# Sixteen-free notes on a nanobody against Legionella D-lyxose ketol-isomerase

The target is D-lyxose ketol-isomerase from Legionella, possibly a single domain of it.

Target sequence: MDDSSFREIIAKDEDFLIFKLNIDKDTNLPNHKPKGQTTIIPIRGKGYLTKNGDKIEIKPGTAIGLTPNDTHCLVTETSLEVLVVEIL

Starting nanobody, numbered sequentially along the chain: QVQLVESGGGLVQAGGSLRLSCAASGSIYWFYIMGWYRQAPGKQRELVAAISVGGRTKYADSVKGRFTISRDNAKNTVYLQMNSLKPGDTAVYYCNLREFSGREPEDYWGQGTQVTVSS

Computed backbone of the complex, before any changes:
Amino acid sequence: MDDSSFREIIAKDEDFLIFKLNIDKDTNLPNHKPKGQTTIIPIRGKGYLTKNGDKIEIKPGTAIGLTPNDTHCLVTETSLEVLVVEIL
Amino acid sequence: QVQLVESGGGLVQAGGSLRLSCAASGSIYWFYIMGWYRQAPGKQRELVAAISVGGRTKYADSVKGRFTISRDNAKNTVYLQMNSLKPGDTAVYYCNLREFSGREPEDYWGQGTQVTVSS
């Protein structure tokens, strides 16, 4: 399957992956533990992330670090366009 | 660590309808596609329909206008509404989850559910 229809790879090498994608309005993504250090950078839209019970606003101008040792849940309030940075 | 459970398959007469469901559980990376593939005896597995967390969909030409993929992201569940079924739709239907994580995407597959369309 051609993944370019569903996400845009911005940069990739052996140490990192940066990509962009959209998440639909009113999406609830529970039980996330990233495989490595991950940063989510909202470009457009809003929502919130729960990190170990702490609610963190997601909107342009924020950057949210996710670690493999923490449990994160994401809720979108609008359609959300995000840039995702993964350290491999 | 991702488990996919399909349901809704069965025997139906041509012109009929079925609705397949696939529930995903386990440690799921947020950025993924879910979809349906099918495989008839002696043929290669082929994409039927896929949907991303952004709501973007893709369909095989042979099912456009007859099949509709939808999702409940809160439950990590996708559905395939299959209308106007034809004998040529007979196959084992497999749920797929493809994660966009790490150096290479990862695919997870369900066990499959049989769909049989009689004439």

Every structure and outcome here is a computed prediction, with no measured affinity behind it.

1. Y29S ranks far better and becomes the best design so far. In CDR1, the binder's Y29 lies against target H32 and hydrogen-bonds to target E86, whereas serine only grazes H32. Elsewhere, binder V53 reaches target L29 and binder N73 bonds to the backbone of target N28. The benefit may come from this resettling, since the local contacts alone do not explain it.

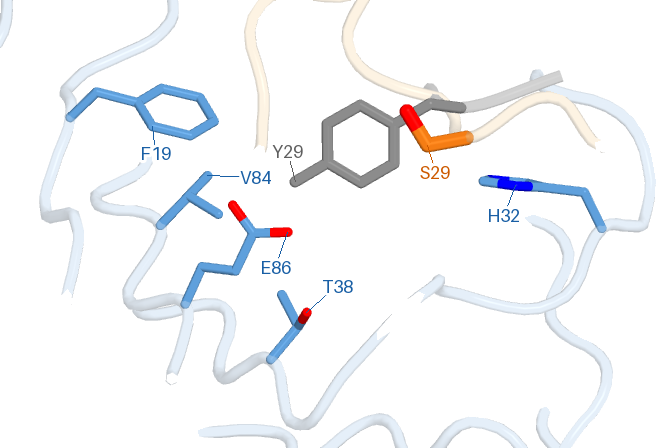
Y29S near target H32 and E86, with the old side chain gray, the new one orange and target residues blue. These views use one predicted model apiece and draw its polar contacts as dashes; the text follows the consensus of the predictions, so the two can differ.

2. With E99I+S101D+R103F, predicted affinity falls sharply. In CDR3, I99 gives up a salt bridge to target K35, and D101 reaches K35 but sits near the like-charged target E86. F103 spreads over target E14 to L17 while losing arginine's hydrogen bonds. The extra nonpolar contact may not repay those polar losses.

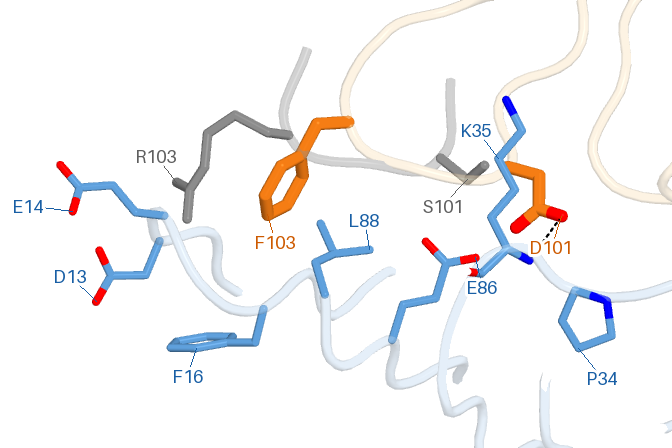
R103F and S101D beside target E14, F16, K35 and E86.

3. A50Y+R56H+F100W+R103K ranks far worse. The binder's Y50 adds contact with target F6, which H56 still touches, and W100 moves from target R7 and F19 to M1 and D3. K103 keeps its charge but loses the bonds to target K12 and E14. No single mutation can be blamed.

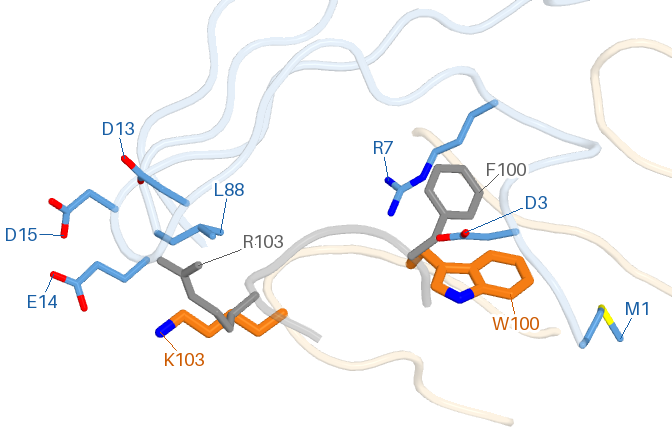
F100W and R103K with target M1, D3, E14 and L88.

4. The modelled interface improves with F31N+R56D+S101E, and all three are carried forward. Binder N31 keeps target F19 and L21, trading V84 for F6 and R7, while D56 nearly lets go of F6. E101 hydrogen-bonds to target H32 and the backbone of K35, which may offset its closeness to the acidic E86. The pose shifts too, bringing binder S27 into a hydrogen bond with H32, so the credit is shared.

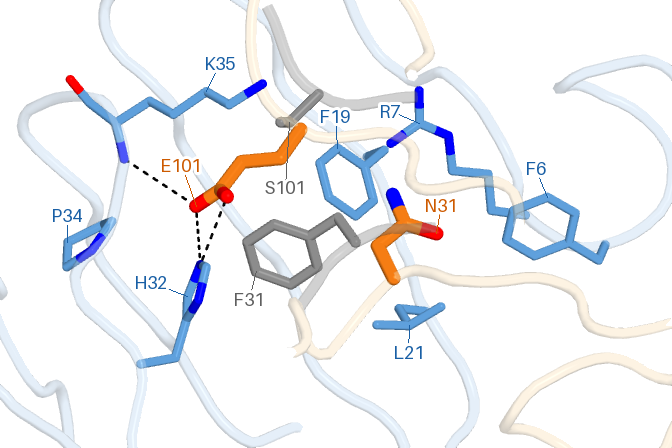
F31N and S101E among target F6, F19, L21, H32 and K35.

5. S29A+I33K+G102I+R103N is far inferior by the score, and the step 4 design stays. A29 changes little, while K33 puts a charge beside the nonpolar target F6. I102 gains target F16, L17 and L88 but loses glycine's backbone bond to E86, and N103 has no lasting contact. Losing two CDR3 anchors together is a plausible cause.

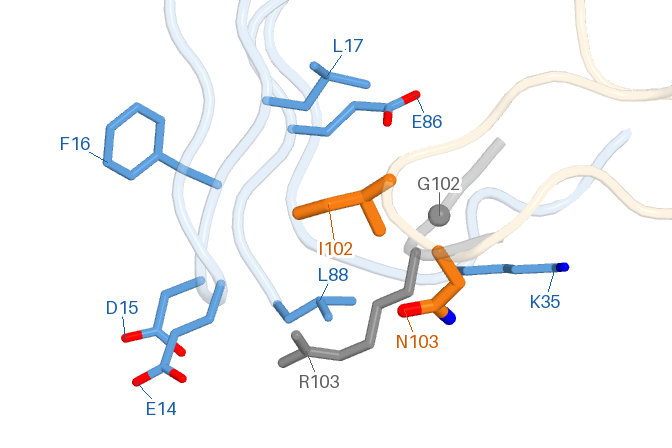
G102I and R103N near target F16, L17, E86 and L88.

6. For R103L, predicted affinity is lower. Leucine still rests against target L88 but cannot donate arginine's hydrogen bond to the backbone of target E14. This single mutation suggests that the polar tip matters as well as the greasy stem.

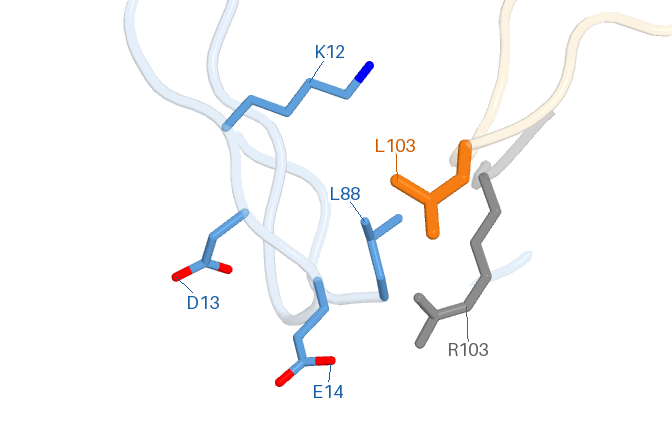
R103L between target E14 and L88.

7. S27I makes the modelled interface deteriorate badly. Isoleucine touches target H32 but has no hydroxyl to bond with it. Binder I28 also loses target P30, and binder W30 loses target I23, so the small polar serine probably helps seat CDR1.

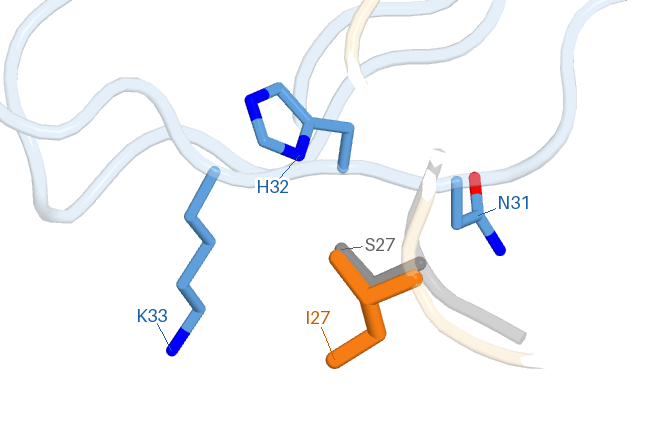
S27I next to target N31, H32 and K33.

8. E101P ranks far worse. Proline keeps some contact with target K35 but forfeits both of glutamate's hydrogen bonds, and binder G102 loses its bond to target E86. Removing the like-charge pairing with E86 apparently does not compensate, and the rigid ring may also distort the loop.

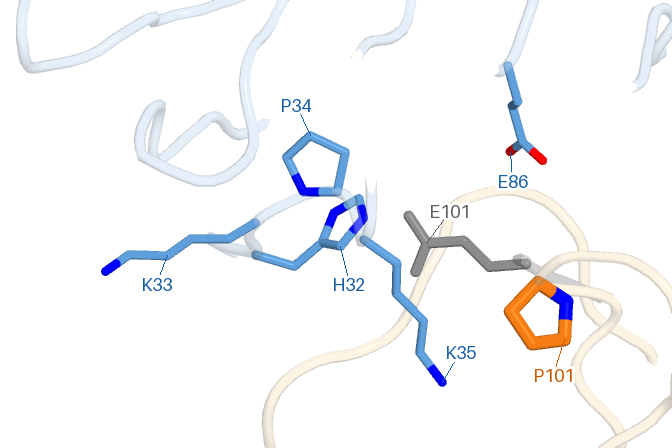
E101P facing target H32, K35 and E86.

9. Predicted affinity falls steeply with S29F+S52G+R103P. The binder's F29 finds no stable partner, and G52 keeps only a trace of serine's contact with target F6. P103 lies along target K12 to E14, bonding to K12 in place of E14. The pose moves and the S27 bond to target H32 disappears, which may add to the cost.

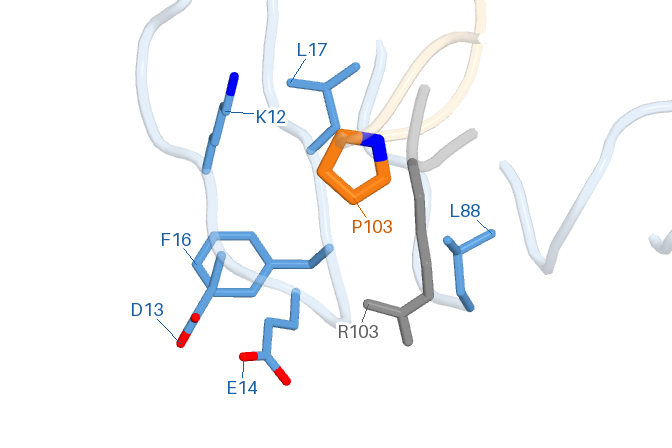
R103P alongside target K12, D13, E14 and L88.

10. I28T+N31L+E101G+R103I is far inferior by the score. Binder T28 leaves target P30, and L31 retains only target F19 from asparagine's broader footprint. G101 has no side chain to bond with target H32 or K35. I103 picks up target K12 but loses the bond to E14, so both CDR1 and CDR3 give something up.

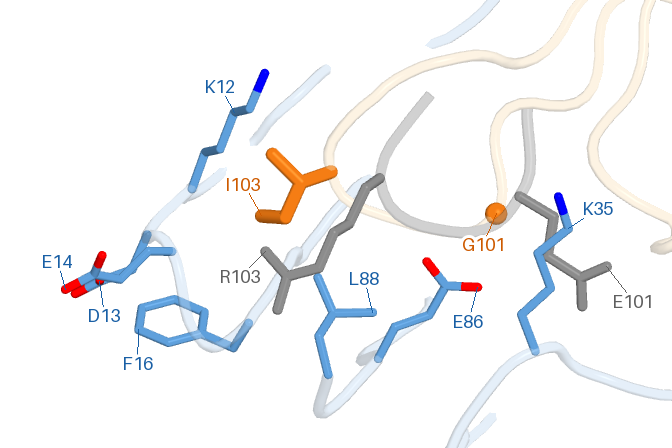
R103I and E101G near target K12, E14, K35 and E86.

11. With S27R+V53L+G55F, predicted affinity is much lower. In CDR2, L53 adds contact with target L29 and F55 leans on target D24. However, R27 loses the hydrogen bond to target H32, and framework N73 loses its bonds to target D24 and K25. The result is consistent with step 7, though the bulkier CDR2 may contribute.

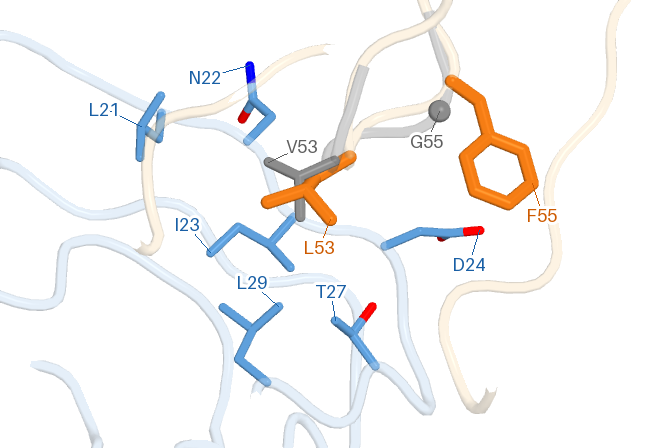
V53L and G55F by target I23, D24 and L29.

12. R98K ranks about the same, so R98 stays. Both side chains are positive and only brush target M1, leaving little for the swap to disturb.

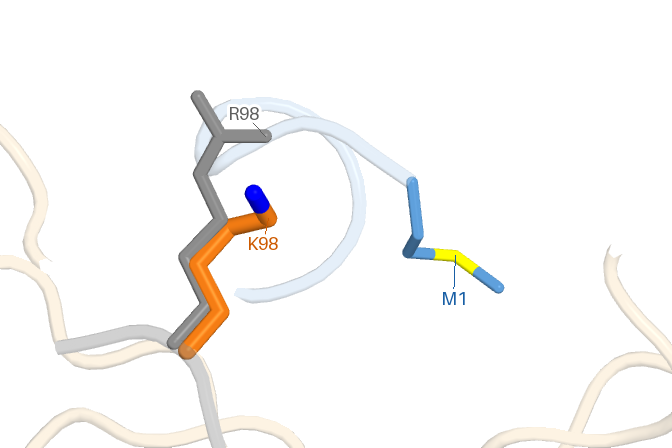
R98K near target M1.

13. The modelled interface deteriorates greatly with S27Q+N31V+E101S. Binder V31 touches the same target residues as asparagine. Q27, although polar, makes no hydrogen bond to target H32, and S101 bonds to target K35 but leaves H32. Losing both bonds to this histidine is a likely cause.

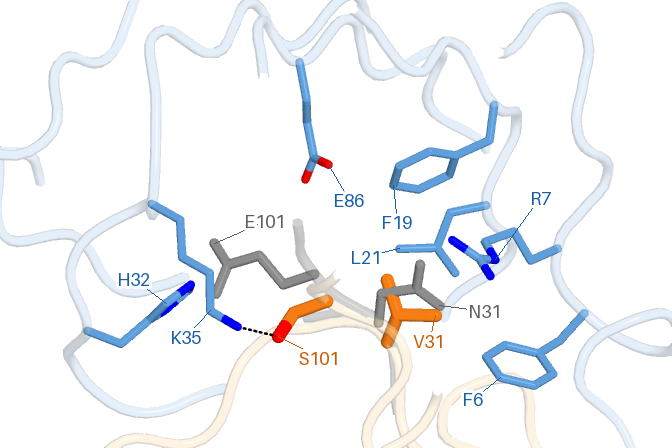
N31V and E101S with target F6, F19, H32 and K35.

14. F100I ranks worse. Isoleucine touches target D3 and R7 but loses the contact with target F6 and the backbone bond to R7. Binder R98 gains a salt bridge to D3, evidently not enough. An aromatic ring seems to suit the surface around F6 better than a branched chain.

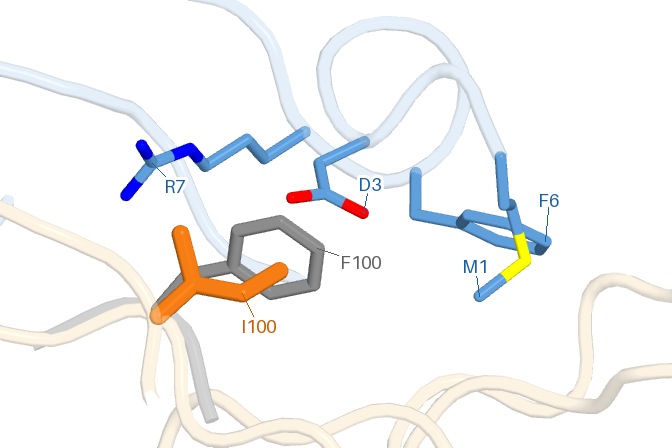
F100I among target D3, F6 and R7.

15. For I28V+E99D+E101R+E106D, predicted affinity is much lower. Binder V28 trades contact with target P30 for a backbone bond to H32, D99 makes no lasting contact, and D106 preserves the salt bridge to target K35. R101 loses glutamate's hydrogen bonds and brings a positive charge next to K35, making it the leading suspect.

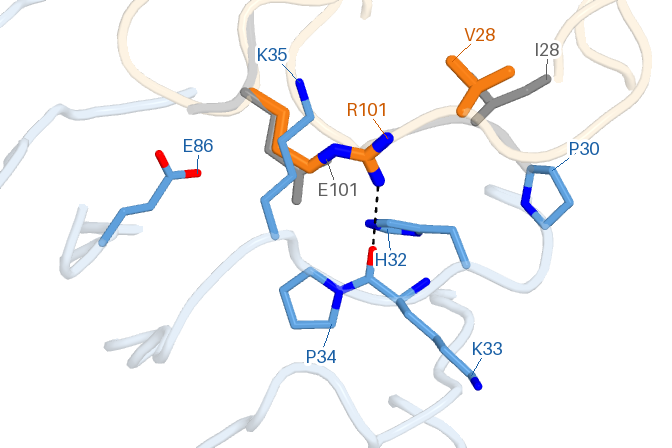
E101R and I28V near target P30, H32 and K35.

16. Predicted affinity rises with S29Y+V53S+E99S+F100Y, and the set is kept. Binder Y29 regains target H32 and its bond to E86, while Y100 keeps target D3 and F6 and now bonds to the backbone of M1. S53 retains the backbone pairing with target D24, and S99 is out of contact. Tyrosine's return reverses step 1, so its value may depend on the surrounding residues, or the other mutations may carry it.

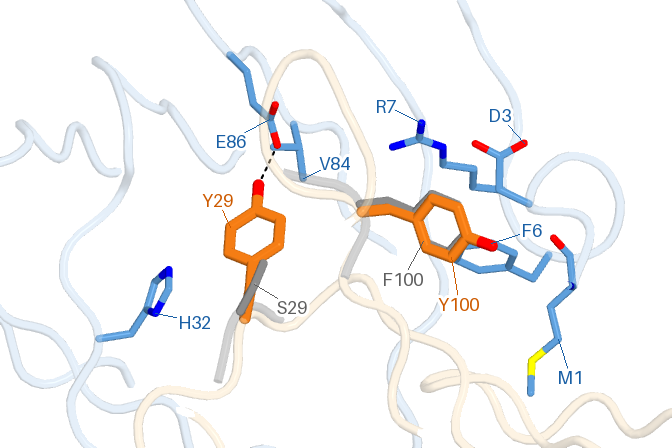
F100Y and S29Y with target M1, D3, F6, H32 and E86.

The step 16 design is the best overall. It ranks far better than the start and has a confidently predicted interface.

Final sequence: QVQLVESGGGLVQAGGSLRLSCAASGSIYWNYIMGWYRQAPGKQRELVAAISSGGDTKYADSVKGRFTISRDNAKNTVYLQMNSLKPGDTAVYYCNLRSYEGREPEDYWGQGTQVTVSS

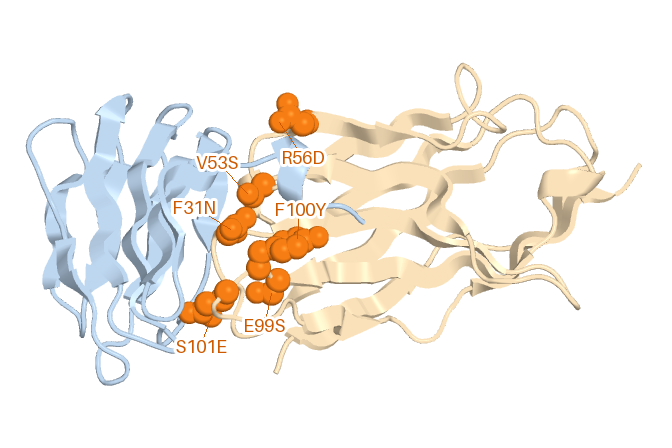
The final complex, with the target pale blue, the binder pale orange and side chains that differ from the start as orange spheres.

What does this target want from a binder? The predictions favor a large nonpolar anchor surrounded by well-placed hydrogen bonds. Binder W30, never mutated here, sits among target L21, I23, I40, L66, L74 and V84, with N31 against target F6, F19 and L21. Backbone bonds from CDR2 and framework contacts hold target N22 to N28.

Single mutations give the clearest preferences in the models: a small hydroxyl at binder 27 for target H32, an aromatic ring at 100 for F6, glutamate at 101 for H32 and K35, and arginine at 103 for the E14 backbone. Binder G102 and E106 add a bond to target E86 and a salt bridge to K35. Position 29 depends on context, and 98 accepts either arginine or lysine.

The predictions argue against replacing the hydrogen-bonding side chains at 27, 101 and 103 with nonpolar ones, even where contact is kept. Less certainly, they also discourage a positive charge beside target K35.